The starting design was a 79-residue minibinder set against a two-domain glycosyltransferase from Enterobacterales, possibly represented here by just one domain.

Target: MSNRLSVVMIAKNAADLLPDCLGSVSWADEIIVLDSGSTDNTVELARGLGAQVYTHTDWRGYGIQRQRAQDYATGDWVLMIDTDERVTPELRQAILKVLDAPQRGAIYSIAPP

Starting binder: MVLLTRKEKISDDDDDLYKQTFIFFDTKKGDLLNKLVFEGLTEKEVRKVYQKVFEKYSEGKAKKLKIKEVKNGEIIFED

Backbone model:
Amino acid sequence: MSNRLSVVMIAKNAADLLPDCLGSVSWADEIIVLDSGSTDNTVELARGLGAQVYTHTDWRGYGIQRQRAQDYATGDWVLMIDTDERVTPELRQAILKVLDAPQRGAIYSIAPP
Amino acid sequence: MVLLTRKEKISDDDDDLYKQTFIFFDTKKGDLLNKLVFEGLTEKEVRKVYQKVFEKYSEGKAKKLKIKEVKNGEIIFED
């Protein structure tokens, strides 16, 4: 089973936040930044820091925007974060543990009987 | 809070059905805050679920996110 991880985030005018954010996830296999129409150097900075950057300015809400961002990801797992978040070593280990283990939890089916 | 997701094809070869997992972590300690797993979703249903989950995540309400009911192929979350 592949363990590829894509980190995905939506961003707007996040140039001050991106170095710490992207540095904290440099261990991921892929980093996607969906720009929502930045007017600062967010896009150029994110690319320089190793992210694949796409732009969608037609804002239809957070749910749609995050789904657009996730649609670019190619990993088996996707980590959705915000640009003001930092993945600590403790969080990294928790994520890696999940990637390596069978999944447990409540199961819901929406197929009709 | 951060959100870890996975979409797995759980194939019936004639219809693509998926298992969709959502795991919510506390950013500081890495504690698991919530987990939702759905099986038997079509691609269209997966996208509807993502949309709703991502809205709740953005509102800061995802750690308390619970299924209220599943009705006619639609998932309804608690407020």
């Amino acid at each position: 089973m592949s363990n590829r991880l894509s980190v995905v985030m939506i961003a707007k005018n996040a140039a001050d936040l991106l170095p710490d954010c992207l540095g904290s996830v440099s261990w991921a296999d892929e980093i996607i930044v969906l720009d929502s129409g930045s007017t600062d150097n967010t896009v150029e900075l994110a690319r320089g820091l190793g992210a694949q950057v796409y732009t969608h300015t037609d804002w239809r809400g957070y749910g749609i925007q995050r789904q657009r961002a996730q649609d670019y990801a190619t990993g088996d797992w996707v980590l959705m974060i915000d640009t003001d978040e930092r993945v600590t070593p403790e969080l990294r280990q928790a994520i890696l543990k999940v990637l390596d283990a069978p999944q447990r939890g409540a199961i819901y089916s929406i197929a009709p009987p | 809070m951060v959100l870890l997701t996975r979409k797995e094809k759980i194939s019936d070869d004639d219809d693509d059905l998926y298992k969709q997992t959502f795991i919510f972590f506390d950013t500081k300690k890495g504690d698991l805050l919530n987990k939702l797993v759905f099986e038997g979703l079509t691609e269209k249903e997966v996208r509807k679920v993502y949309q709703k989950v991502f809205e709740k995540y953005s509102e800061g309400k995802a750690k308390k996110l619970k299924i209220k009911e599943v009705k006619n192929g639609e998932i309804i979350f608690e407020d």

The binder's first strand paired with target V78 and M80, and its third with target A106 and Y108. Its second strand lay against the target helix carrying L91 to V98, while its own helix ran along target Y62 to D71. All structures and binding effects here were computed, and only experiments could confirm them.

## Mutant 1: I23T and E39Y

Binder I23, in the second strand, rested on target W77 and V98. Binder E39, in the third, touched target I107 and paired with the Y108 backbone. Computed binding held about level, and the baseline stayed. Neither new residue kept a steady contact, and binder V37 lost its strand pairing, so these contacts appeared dispensable.

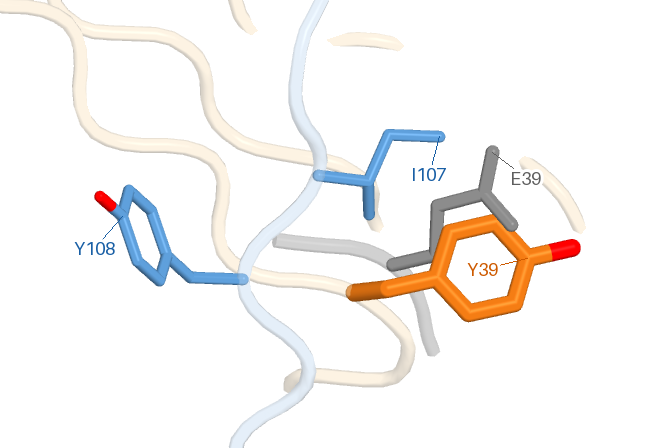
Binder E39Y beside target I107 and Y108, with the old side chain gray, the new one orange and target residues blue. Only one of the repeated predictions is pictured each time, with dashes for its possible hydrogen bonds; the description keeps to bonds found in a majority of the models.

## Mutant 2: L4A and L36A

In the first strand, binder L4 nestled among target W77, L79, I95, V98 and L99; third-strand L36 grazed target A106. The pair was predicted to be tolerated but was not adopted. A4 reached only W77, and A36 had no steady partner. New contacts from binder T5, R6 and T21 may have compensated.

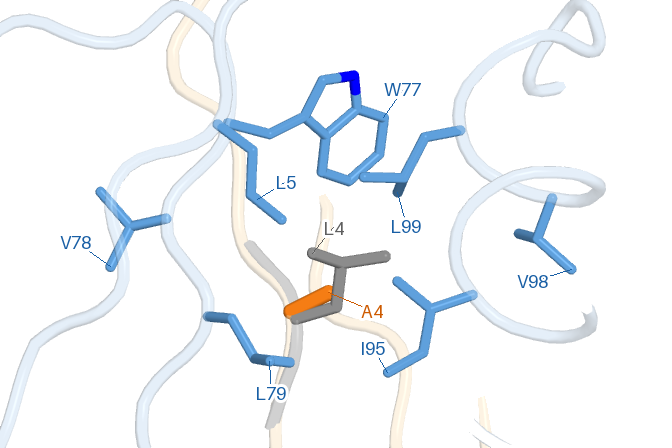
Binder L4A with target W77, L79, I95, V98 and L99.

## Mutant 3: F25Y and F54R

Binder F25, in the second strand, covered target L91, A94, I95 and V98. Helical F54 lay against target G63, R66, Q67, Q70 and M80. The modelled interaction got weaker, and both were dropped. Y25 retained only L91 and A94, while R54 brought a positive charge beside target R66, a plausible source of repulsion.

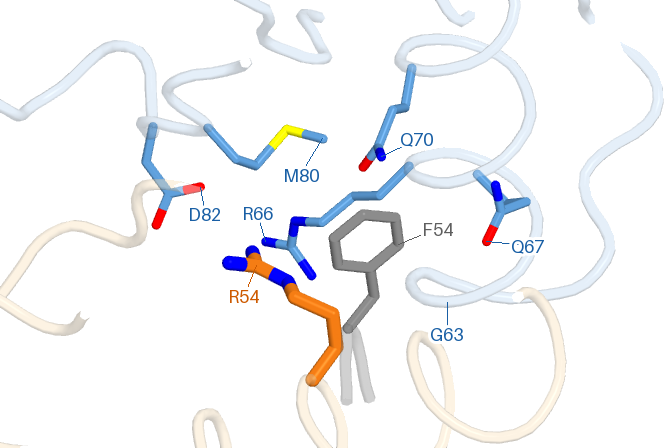
Binder F54R near target R66, Q70 and M80.

## Mutant 4: Y50F and I67V

From the binder helix, Y50 hydrogen-bonded to target Q70, while loop residue I67 touched target Y108. No clear predicted change followed, so the baseline stood. F50 still leaned on Q70 and V67 on Y108, suggesting that the tyrosine's hydrogen bond added little.

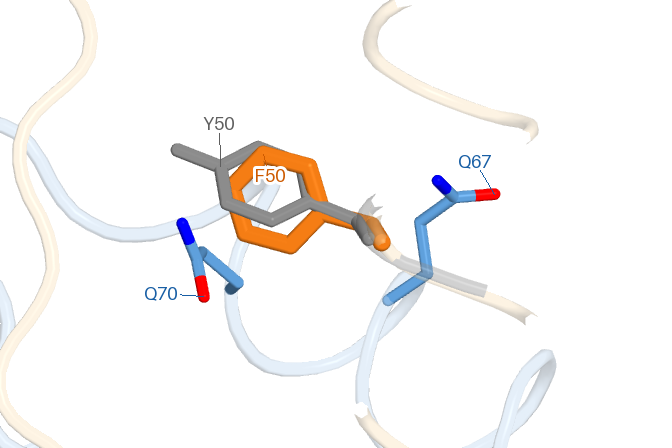
Binder Y50F beside target Q67 and Q70.

## Mutant 5: G30F and R47A

Binder loop residue G30 skimmed target L91 and A94. Helical R47 hydrogen-bonded through its backbone to target Q67 and formed a salt bridge with D71. The result was a predicted loss, and neither was kept. F30 met target E90, while A47 only brushed Q67. Losing the salt bridge or crowding the glycine loop could have been responsible.

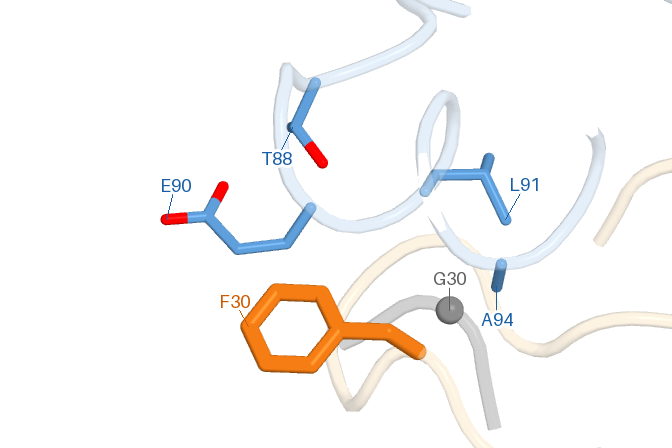
Binder G30F near target E90, L91 and A94.

## Mutant 6: L41P and S58D

Binder L41, in the third strand, contacted target I110; helical S58 touched target Y62 and hydrogen-bonded to R66. Computed binding went down, and the mutant was discarded. D58 gained a salt bridge with R66, but P41 shifted to target A111, and binder Q51 and F54 lost helix contacts. Proline, lacking a backbone NH, may have unsettled the strand.

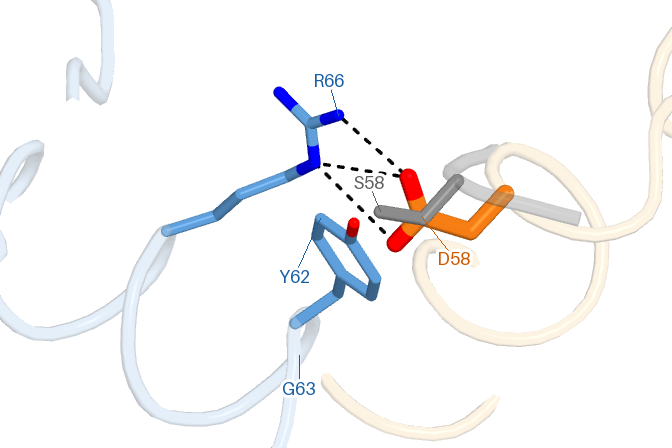
Binder S58D with target Y62, G63 and R66.

## Mutant 7: L4G and G30K

These mutations revisited binder L4, in its hydrophobic pocket, and G30, near target L91. Together they were predicted to destabilize the complex and were rejected. G4 hardly reached the target, while K30 lay against target E90 and L91. Since alanine had been tolerated at position 4, glycine's flexibility or the replacement of G30 seemed likelier causes than lost leucine contacts alone.

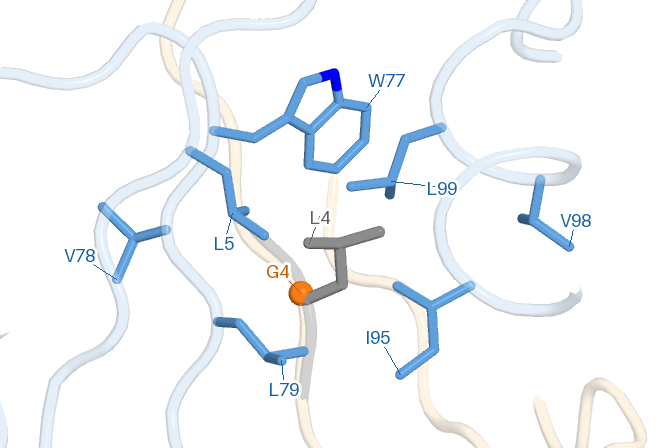
Binder L4G with target W77, V78, L79 and the surrounding pocket.

## Mutant 8: R6N and F25Y

Binder R6, in the first strand, leaned on target W77, and F25 covered the target L91 to V98 patch. The modelled interaction was essentially unchanged, as was the baseline. N6 kept W77 and hydrogen-bonded to the target D76 backbone; Y25 again retained L91 and A94. This pointed toward F54R as the problem in mutant 3.

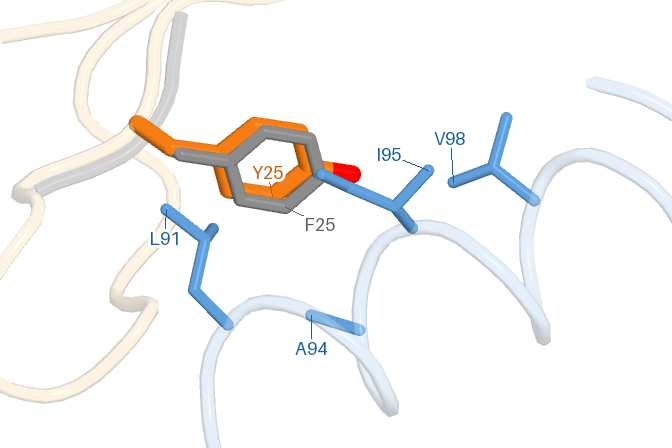
Binder F25Y against target L91, A94, I95 and V98.

## Mutant 9: L3A and L41M

Binder L3 paired with target M80 through its backbone, and L41 touched target I110. The combination was predicted to be advantageous and became the baseline. A3 preserved the pairing, which needs no large side chain, while M41 had no steady contact. Binder T5 gained a hydrogen bond to the target V78 backbone and Y50 reached target R66, though F54 lost contacts. The interface may have resettled, but neither mutation could be credited alone.

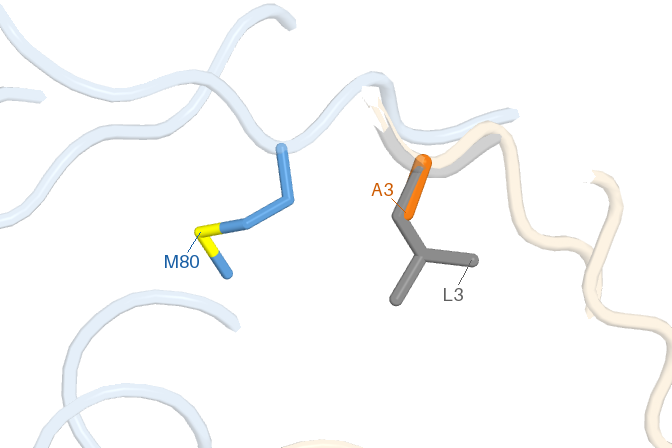
Binder L3A beside target M80.

## Mutant 10: M1K and K35Q

The backbone of terminal binder M1 hydrogen-bonded to target E85; third-strand K35 had no steady partner in the new baseline. A predicted loss followed, and both were left behind. K1 kept the bond, and Q35 grazed target Q103 and G105, so the contacts did not explain the decline.

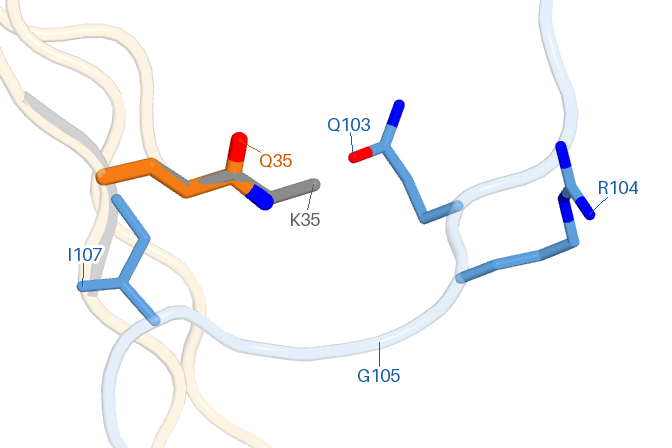
Binder K35Q near target Q103, R104 and G105.

## Mutant 11: V2T and D26P

First-strand binder V2 sat among target L79, I81 and L91, while loop residue D26 brushed L91. These mutations were predicted to be damaging and were not retained. T2 kept I81 and hydrogen-bonded to target E85 but left both leucines; P26 made no steady contact. A hydroxyl probably suited this greasy site poorly, though proline could also have distorted the loop.

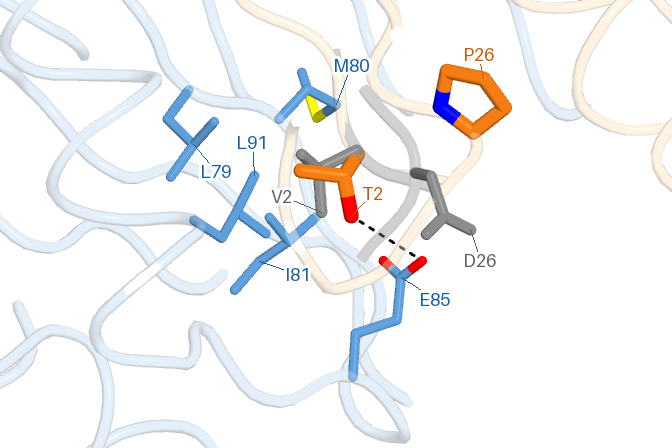
Binder V2T and D26P with target L79, I81, E85 and L91.

## Mutant 12: A3Y and F54V

Binder A3 paired with target M80, and F54 now rested on target R66 and M80. Computed binding fell, leaving the baseline in place. Y3 added side-chain contact with M80, while V54 touched target G63 and R66 but lost M80. Binder V2 also left target L79 and L91. Bulk at position 3 or the missing ring at 54 may have disturbed the fit.

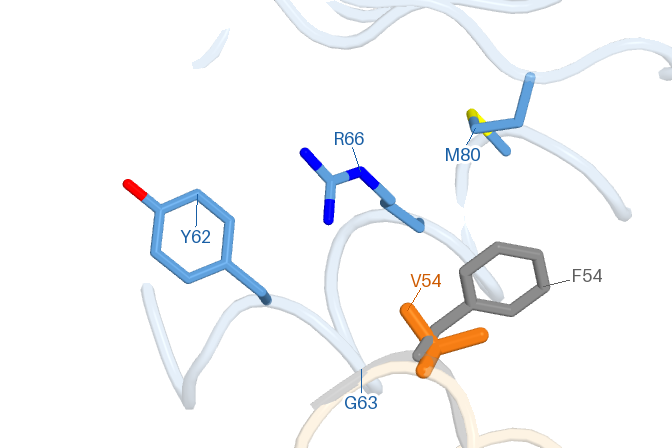
Binder F54V near target G63, R66 and M80.

## Mutant 13: M1W and E55F

Binder M1 held its backbone bond to target E85, and helical E55 only skimmed target G63. The modelled interaction got much weaker, and the pair was dropped. W1 traded E85 for target R66, while F55 found no steady partner. Binder Y57 lost both R66 and its bond to the target M80 backbone, perhaps displaced by the tryptophan.

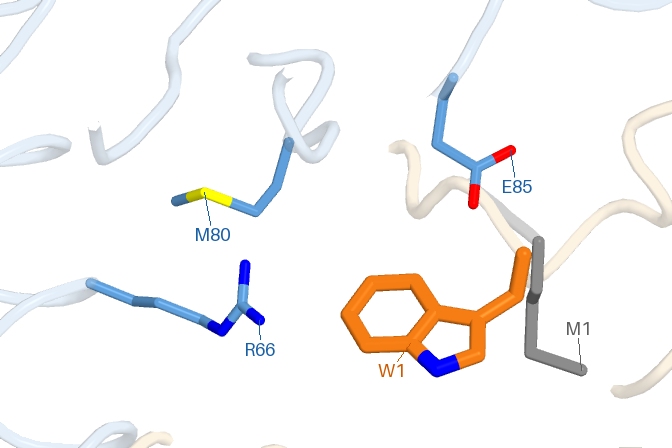
Binder M1W with target R66, M80 and E85.

## Mutant 14: R6F and F25L

Binder R6 touched target W77, and F25 now contacted target L91 and A94. Predicted binding scarcely moved, so neither was carried forward. F6 lay against target D76 and W77, and L25 against L91 and I95. Both sites seemed to accept varied side chains.

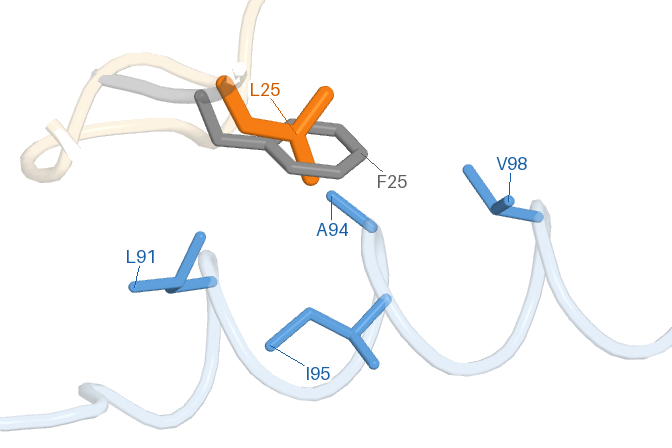
Binder F25L against target L91, A94 and I95.

## Mutant 15: K35T and V37I

Neither binder K35 nor V37, both in the third strand, had steady target contacts in the baseline. The mutations were predicted to be tolerated, without displacing it. T35 touched target R104 and G105, while I37 met I107 and paired with the A106 and Y108 backbones. Both β-branched residues suit strands, yet the added contacts brought no clear predicted gain.

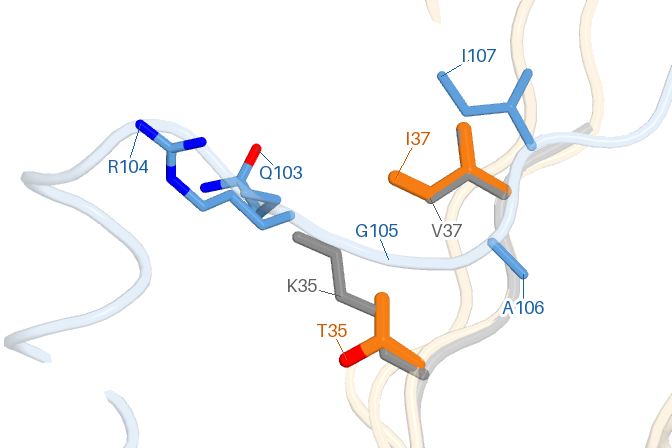
Binder V37I and K35T along target Q103 to I107.

## Mutant 16: I23M and Y57L

Binder I23 rested on target W77 and V98. Helical Y57 lay against target R66 and hydrogen-bonded to the M80 backbone. Computed binding went down, and the baseline was retained. M23 kept both partners, whereas L57 kept neither, making the loss of tyrosine's ring and hydroxyl the likelier cause.

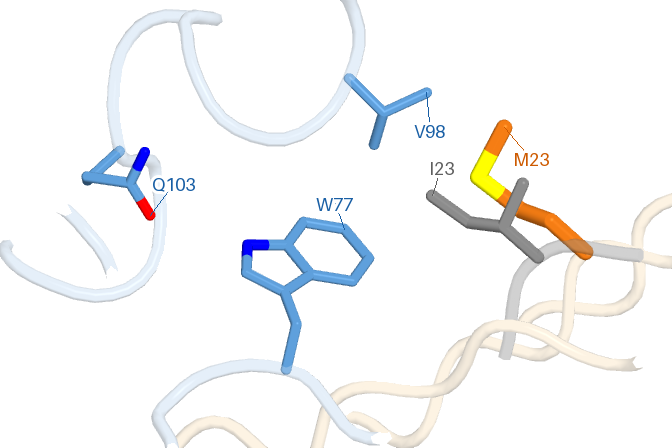
Binder I23M with target W77, V98 and Q103.

## Mutant 17: V37I and I67V

Binder V37 and loop residue I67 both lacked steady target partners in the baseline. This pair gave a predicted gain and was adopted. I37 touched target I107 and paired with the Y108 backbone, and V67 contacted Y108. Binder K35 also gained a hydrogen bond to target Q103, and I75 reached target I110. Each mutation had appeared earlier in a neutral mutant, so the benefit may have depended on their combination or background.

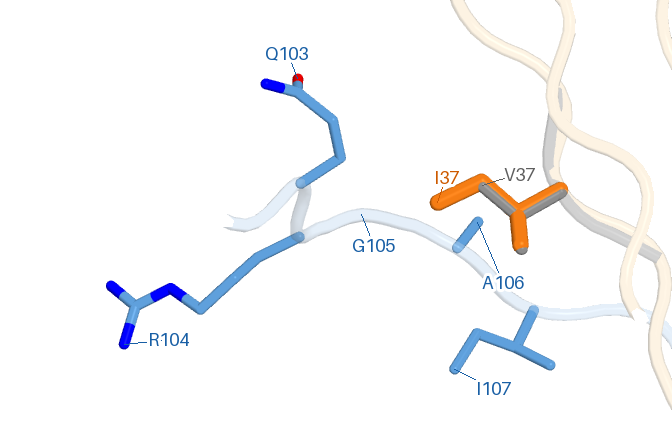
Binder V37I near target A106 and I107.

## What the target wants

The best design carried L3A, V37I, L41M and I67V, a large predicted gain over the start. Its interface was modelled with confidence, and binder M41 now touched target I110.

Final binder: MVALTRKEKISDDDDDLYKQTFIFFDTKKGDLLNKLIFEGMTEKEVRKVYQKVFEKYSEGKAKKLKVKEVKNGEIIFED

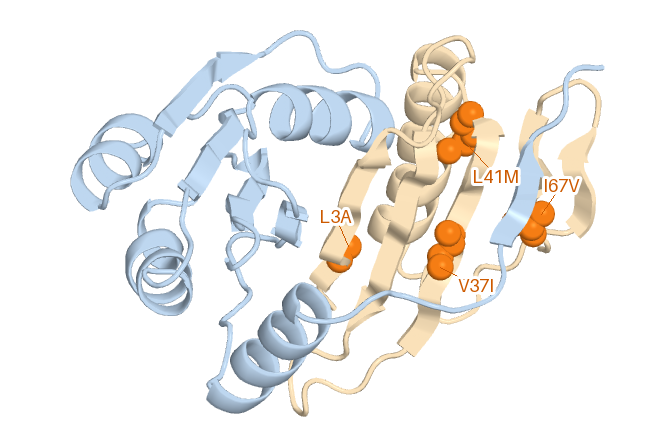
The final complex, with the target pale blue, the binder pale orange and changed side chains as orange spheres.

The predictions favored a binder that paired its strands with target V78, M80 and Y108. On the binder, they favored hydrophobic V2 and L4 against the target L79 surface, a small residue at 3, and I37 and V67 against target I107 and Y108. Aromatic F54 and Y57 suited target R66 and M80, and R47 complemented target D71. Binder positions 6, 23 and 25 were more forgiving.

Because mutations came in pairs, the warnings remained tentative. On the binder, the predictions argued against positive charge at 54, a polar residue at 2, glycine at 4, proline at 26 or 41, large residues at 30, loss of Y57, and above all the combination of bulky aromatics at 1 and 55.